Researcher: The site on this GFA family protein, from Gammaproteobacteria, mixes greasy side chains with charged ones and exposed backbone. How does a nanobody cover the first without stranding the polar groups?
The target is: MKQQAKCLCGKVSITVSGKPELSIVCNCTNCQRRTGSPFAAILYFPDNQVVAQSGETKSYQFRVESGNTNTTFFCPDCGSTVFFRVDLFQGQTGIAAGCFNDPDIPMPAASAWTKSKYRWVQFPEDLLLLEKQVPSHTSV
The starting nanobody, numbered sequentially like the target, is: QVQLQESGGGLVQPGGSLRLSCAASGDISSIQALGWYRQSPGKQRELVATIINLAGTDHVYSVKGRFTISRENAKNAWYLQMNSLKPEDTGVYYCHAASRSRGYSWGQGTQVTVSS

Predicted structure:
Amino acid sequence: MKQQAKCLCGKVSITVSGKPELSIVCNCTNCQRRTGSPFAAILYFPDNQVVAQSGETKSYQFRVESGNTNTTFFCPDCGSTVFFRVDLFQGQTGIAAGCFNDPDIPMPAASAWTKSKYRWVQFPEDLLLLEKQVPSHTSV
Amino acid sequence: QVQLQESGGGLVQPGGSLRLSCAASGDISSIQALGWYRQSPGKQRELVATIINLAGTDHVYSVKGRFTISRENAKNAWYLQMNSLKPEDTGVYYCHAASRSRGYSWGQGTQVTVSS
Repeated sequence: MKQQAKCLCGKVSITVSGKPELSIVCNCTNCQRRTGSPFAAILYFPDNQVVAQSGETKSYQFRVESGNTNTTFFCPDCGSTVFFRVDLFQGQTGIAAGCFNDPDIPMPAASAWTKSKYRWVQFPEDLLLLEKQVPSHTSV
Repeated sequence: QVQLQESGGGLVQPGGSLRLSCAASGDISSIQALGWYRQSPGKQRELVATIINLAGTDHVYSVKGRFTISRENAKNAWYLQMNSLKPEDTGVYYCHAASRSRGYSWGQGTQVTVSS
């Protein structure tokens, strides 16, 4: 079935069909600064599962240490970042998990960059914890 | 539910090699990530290697360059190749899976002993 993610004011939305291919948390300092939160929670969907997109966005592009580029898309009115695309994951759209407002979103497969995790943040005991890197490899 | 069974542990001399296997059964199509952990006596489990599938591509991470994780889809099996083993690699090695809808599963573990 379809699920919709929205910015704070509701003007920007993105609708997906089916289940995400990956649910993940990232504790890197870029994700902390980008979100203003101790970590980012992200769902990745194949582009062919993005079935609708509404509202004007602005984008911000930045480079990570691997040399790959991340492009965020946010609402110019309320500032919420709703989705992103990264060079590393060709053919995928990342969506901010919180923008779904859905307590039943899939559990994360991993929590990455726990080296910079805020000390008071605790994840489920069985969650895969990666000290430094999100698994990094070319998607070719 | 996903069930995991490790095998291939044993006694090996320093400098030797060992290949661990993790056989999965049950709801295998739901597995997003599979990792190998180890637990030395008196210590907490630590990640050794992991494989995460995204967009049909496996993304591999190994904490130690001596260890390599791989997958054999035809057998629903994952492997940890351990080379140049040292006494500090002694411990119980566990397979762990993250499932899209069912949370996490652990195997029972397999003992690896590296002794001089």

Modeller: It begins with CDR2 against the target's Glu21, Leu22 and Phe89, CDR3 along Met107 to Ala109 and Asp126, and framework residues over Leu128. All structures and binding effects here are inferred by computation, not observed.

Researcher: What does Ala33 to Val do in CDR1?

Modeller: The candidate ranks lower than the starting design. Alanine only grazes the target's Ala109 and Leu128, and with valine there is no reliable model of the complex. A branched side chain may not fit here, so alanine stays.

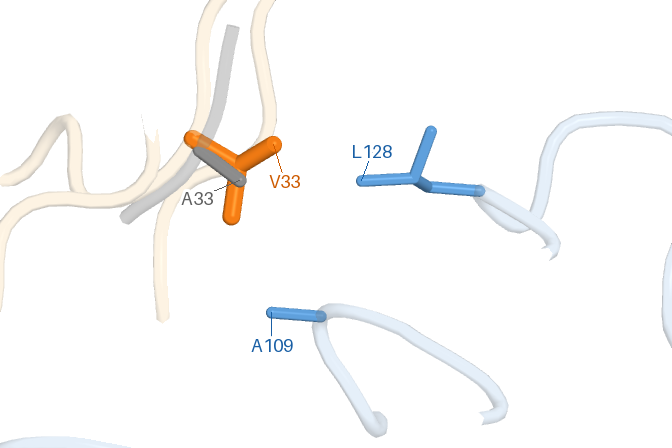
Ala33 to Val near the target's Ala109 and Leu128, with the old side chain gray, the new one orange and target residues blue. Only one of the repeated predictions is pictured each time, with dashes for its possible hydrogen bonds; only those that persist from model to model count as bonds in the text.

Researcher: And Ser101 to Tyr, in CDR3?

Modeller: Computed binding goes up. Serine has no lasting contact, whereas tyrosine lies against the target's Lys19 and Pro106, and the binder's Arg100 also comes to rest on Lys19. An aromatic face plausibly suits both the proline ring and the hydrocarbon stem of lysine. This candidate becomes the incumbent, the design to beat.

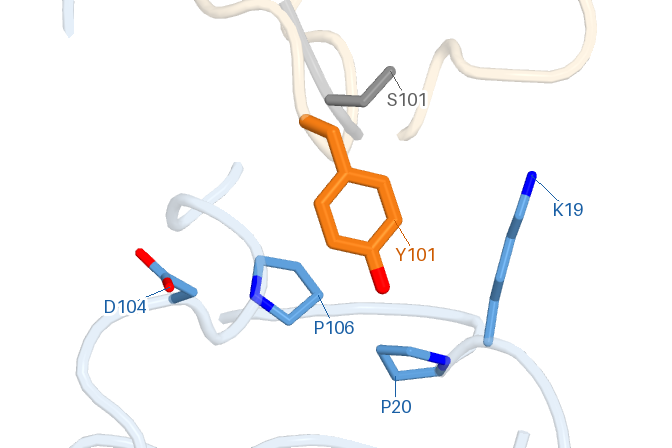
Ser101 to Tyr with the target's Lys19, Pro20, Asp104 and Pro106.

Researcher: What about its neighbor, Arg100 to Leu?

Modeller: The predicted effect is positive, and leucine is carried forward. Arginine packs against the target's Lys19, Pro20 and Pro106 and hydrogen-bonds to the backbone of Pro20 and Met107. Leucine keeps the packing without those bonds, and the binder's Gln32 also loses its bond to Met107. I infer that nonpolar contact is what counts here, and that removing a positive charge beside Lys19 may help.

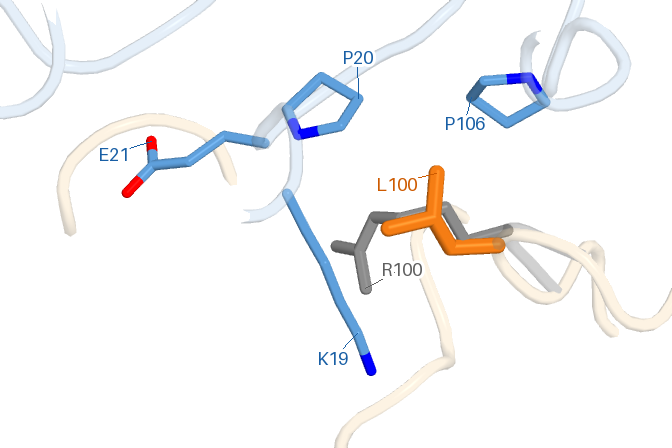
Arg100 to Leu with the target's Lys19, Pro20, Glu21 and Pro106.

Researcher: How does Ala98 to Leu fare, in the same loop?

Modeller: It ranks far lower than the incumbent. Alanine sits directly on the target's Ala109, and leucine leaves no trustworthy binding pose. The chains probably approach too closely here for so large a side chain, and alanine is kept.

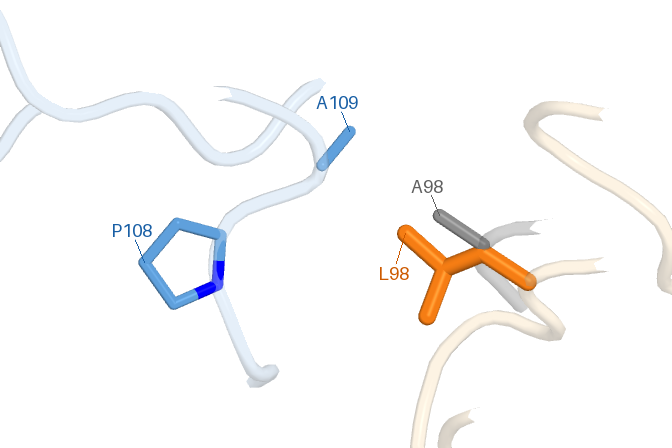
Ala98 to Leu with the target's Pro108 and Ala109.

Researcher: Does Leu100 to Ile make a difference?

Modeller: It is predicted to be neutral. Isoleucine still covers the target's Pro20 and Pro106, although it gives up Lys19. Either aliphatic shape seems adequate against the prolines, and the incumbent keeps leucine.

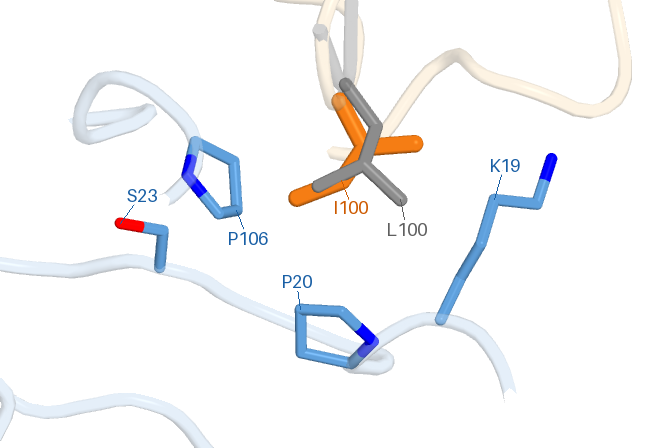
Leu100 to Ile with the target's Lys19, Pro20, Ser23 and Pro106.

Researcher: Further along CDR3, what comes of Tyr104 to Leu?

Modeller: Computed binding goes down. Both side chains touch the target's Met107, Asp126 and Leu127, but leucine cannot make tyrosine's hydrogen bond to the Pro108 backbone. Hydrophobic contact alone appears insufficient, so tyrosine remains.

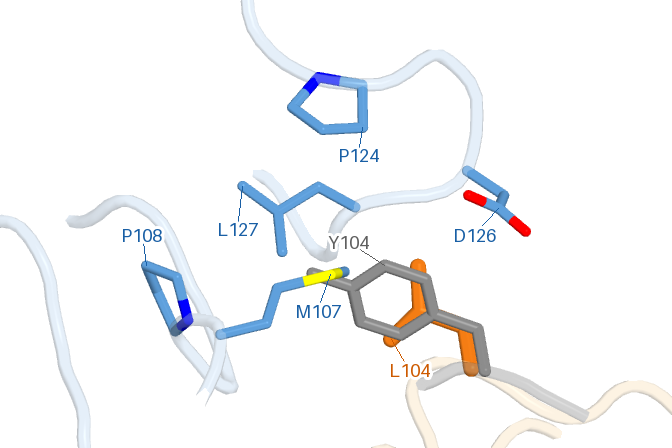
Tyr104 to Leu with the target's Met107, Pro108, Pro124, Asp126 and Leu127.

Researcher: Turning to CDR2, what about Asp58 to Val?

Modeller: The ranking is essentially unchanged. Aspartate has no steady partner, and valine merely brushes the target's Thr138. Elsewhere, the binder's Gln32 trades packing on Leu22 for a bond to the Met107 backbone, its Tyr61 reaches Val134, and its Leu100 leaves Pro20. The position seems peripheral, and aspartate stays.

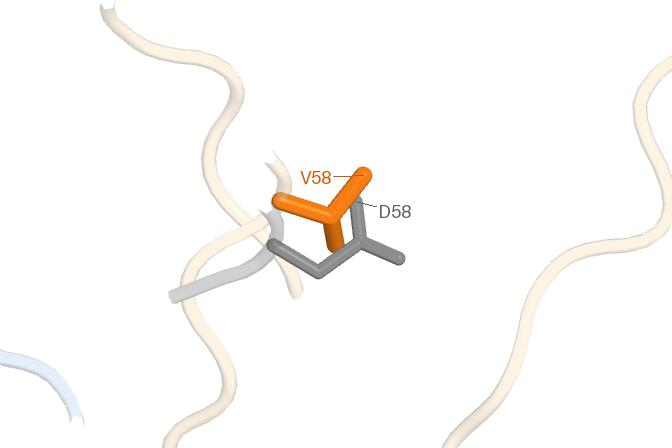
Asp58 to Val, with no target residue close enough to be drawn.

Researcher: And Ala55 to Lys, also in CDR2?

Modeller: That substitution is predicted to diminish binding and is dropped. The backbone hydrogen bond to the target's Glu21 survives, but alanine's packing on Gln92 goes, and the binder's His59 loses Phe89. Lysine forms no salt bridge with Glu21, so its charge may be a burden with no compensation.

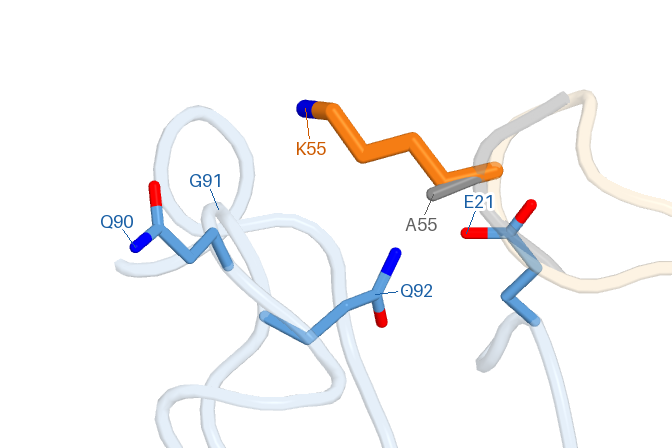
Ala55 to Lys with the target's Glu21, Gln90, Gly91 and Gln92.

Researcher: What happens with Gly103 to Phe, in CDR3?

Modeller: The predicted effect is strongly negative. Glycine is only just in reach of the target's Met107, and the phenylalanine version has no dependable docked arrangement. The ring may lack room, or the loop may need glycine's backbone freedom. The incumbent stands.

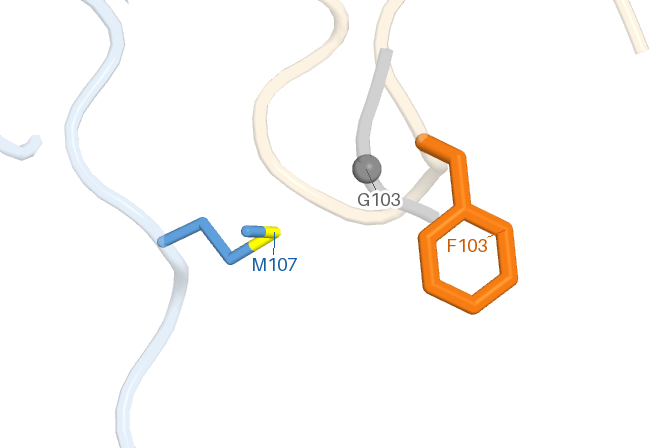
Gly103 to Phe beside the target's Met107.

Researcher: How about Leu54 to Ile, in CDR2?

Modeller: This candidate ranks higher and becomes the incumbent. Isoleucine retains leucine's contacts with the target's Glu21, Leu22, Phe89 and Gln92 and adds Tyr44, while the binder's His59 picks up Leu88. Since the residues are isomers, the gain presumably comes from shape, with branching nearer the backbone better fitting this partly aromatic patch.

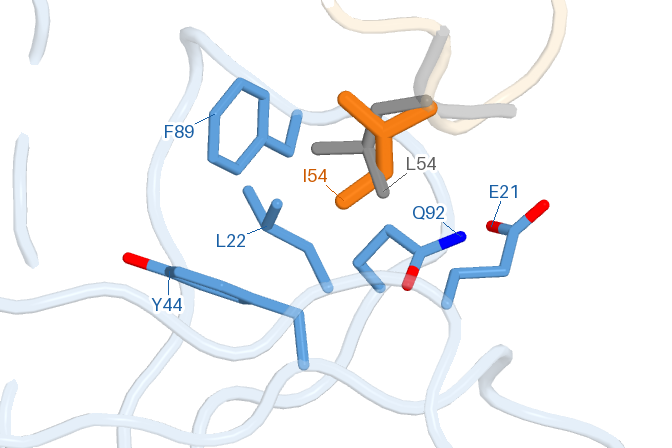
Leu54 to Ile with the target's Glu21, Leu22, Tyr44, Phe89 and Gln92.

Researcher: What does His96 to Tyr do, at the base of CDR3?

Modeller: It is predicted to be deleterious. Like histidine, tyrosine hydrogen-bonds to the backbone of the target's Asp126, and it adds packing and a backbone bond at Leu128. The binder's Gln32 and Leu100 also gain bonds to Met107. However, Gln32 leaves the target's Leu22, and the binder's Ile54 loses Glu21 and Tyr44. The larger ring may improve its own surroundings at the expense of CDR2, so histidine is retained.

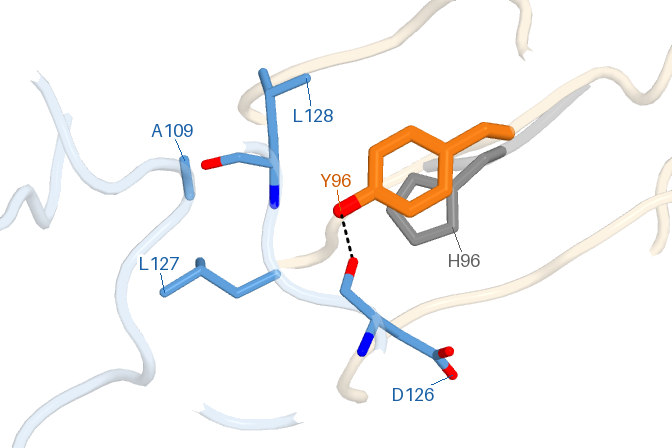
His96 to Tyr with the target's Ala109, Asp126, Leu127 and Leu128.

Researcher: What is the outcome for Tyr104 to Arg?

Modeller: Computed binding goes down sharply. Arginine preserves the bond to the target's Pro108 backbone and the packing on Met107 and Asp126, even adding a salt bridge to Asp126. But it abandons Leu127, while the binder's Ile52 loses Leu22 and its Ile54 loses Glu21 and Tyr44. Together with the leucine result, this suggests that the position needs both nonpolar surface and a hydrogen-bond donor. Tyrosine supplies both and stays.

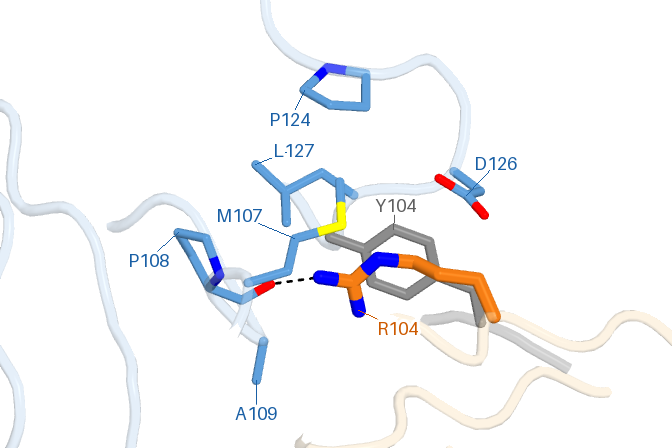
Tyr104 to Arg with the target's Met107, Pro108, Ala109, Pro124, Asp126 and Leu127.

Researcher: And Ala55 to Arg?

Modeller: The candidate ranks much lower and is set aside. Arginine keeps alanine's contacts with the target's Glu21 and Gln92 and adds a hydrogen bond to the Gly91 backbone, while the binder's Ile54 loses Tyr44. That hardly explains so large a drop, though the lysine result also suggests that a long, positive side chain is unwelcome.

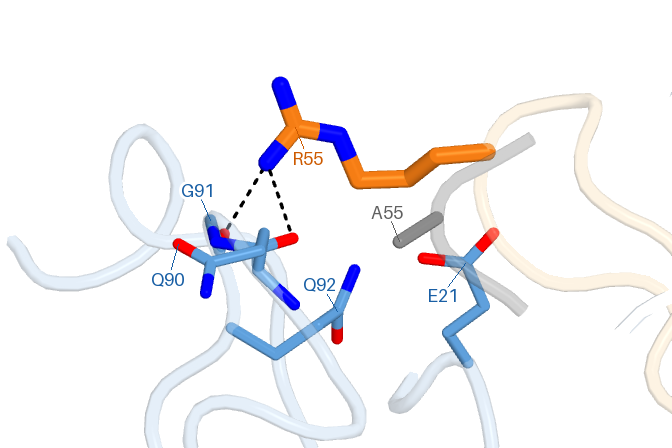
Ala55 to Arg with the target's Glu21, Gln90, Gly91 and Gln92.

Researcher: What about Ala55 to Leu?

Modeller: It is predicted to boost binding, giving a new incumbent. The pose shifts, and leucine exchanges alanine's contacts with the target's Glu21 and Gln92 for packing on Leu22, Ile24 and Phe89. The binder's Ser29 now bonds to Lys19, its Gln32 bonds to the Met107 backbone, and its Ile52 reaches Leu128. In return, Gln32 leaves Leu22 and the binder's His59 leaves Leu88 and Phe89. Leucine can apparently join a hydrophobic cluster that charged lysine and arginine do not, although the whole rearrangement may contribute.

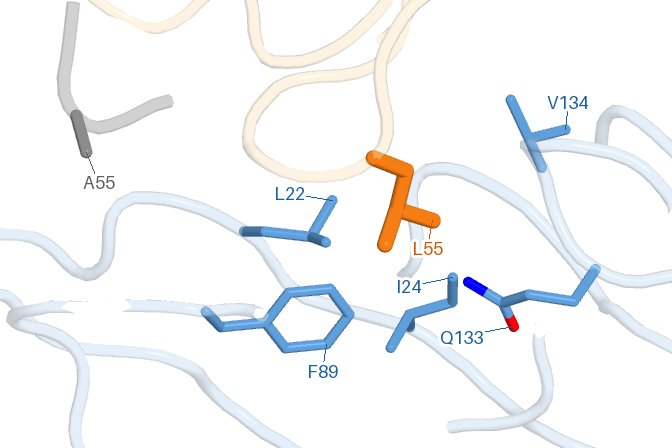
Ala55 to Leu with the target's Leu22, Ile24, Phe89, Gln133 and Val134, the old binder laid onto the new pose.

Researcher: In CDR3, how does Ser99 to Trp do?

Modeller: The predicted effect is negative, so serine stays. Despite its bulk, tryptophan only skims the target's Met107, just as serine does. Meanwhile the binder's Ser29 loses its bond to Lys19 and its Asn53 stops packing on Glu21. The ring seems to disturb the fit without finding a surface to cover.

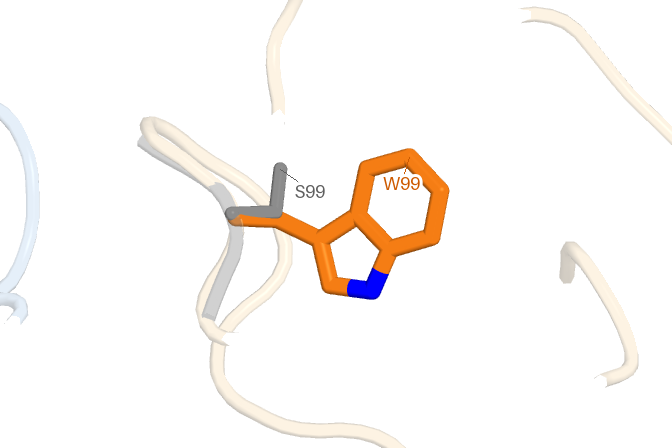
Ser99 to Trp, with no target residue near enough to be drawn.

Researcher: And Gly56 to Ser, in CDR2?

Modeller: It is predicted to be strongly deleterious, and glycine is kept. Neither residue holds a steady contact with the target. Yet the binder's Asn53 loses both its packing and its hydrogen bond at Glu21, and its Ile52 loses Leu128, while its Gln32 regains Leu22. Glycine may permit a backbone turn that positions the rest of CDR2.

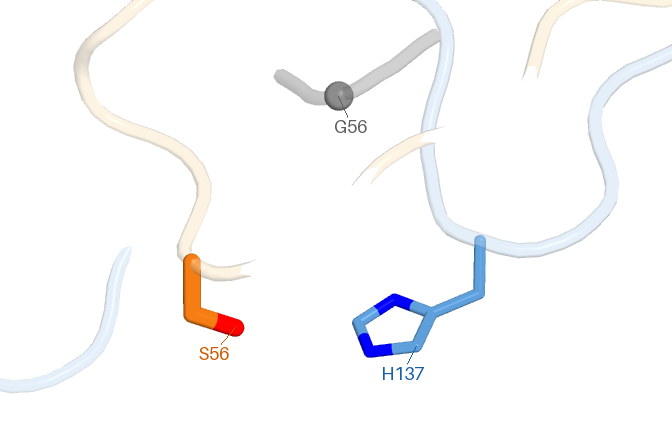
Gly56 to Ser with the target's His137, the old binder laid onto the new pose.

Researcher: Which design comes out best overall?

Modeller: The one combining Ser101 to Tyr, Arg100 to Leu, Leu54 to Ile and Ala55 to Leu. It ranks far higher than the start, and its interface is predicted with confidence.
Its sequence is: QVQLQESGGGLVQPGGSLRLSCAASGDISSIQALGWYRQSPGKQRELVATIINILGTDHVYSVKGRFTISRENAKNAWYLQMNSLKPEDTGVYYCHAASLYRGYSWGQGTQVTVSS

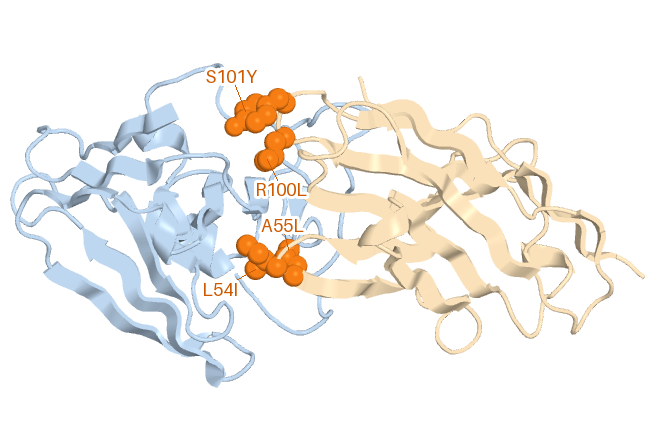
The whole final complex, with the target pale blue, the binder pale orange and the side chains that differ from the start as orange spheres.

Researcher: So what does this target want from a binder?

Modeller: The predictions favor well-fitted nonpolar side chains supported by hydrogen bonds to the target's backbone. In CDR2, that means Ile54 and Leu55 on the patch around the target's Leu22 and Phe89, with Asn53 bonding to Glu21. The binder's Leu47, Thr50 and Ile52 cover the target's Leu128. In CDR3, they favor leucine or isoleucine at 100 against the target's Pro20 and Pro106, Tyr101 over Lys19 and Pro106, and Tyr104 bridging Met107, Pro108 and Leu127. The binder's His96 and Trp106 hydrogen-bond to the target's Asp126.

They disfavor positive side chains at binder positions 55 and 104, added bulk at Ala33, His96, Ala98 and Ser99, and replacing Gly56 or Gly103. An extra hydrogen bond or salt bridge is not expected to pay when packing elsewhere is lost.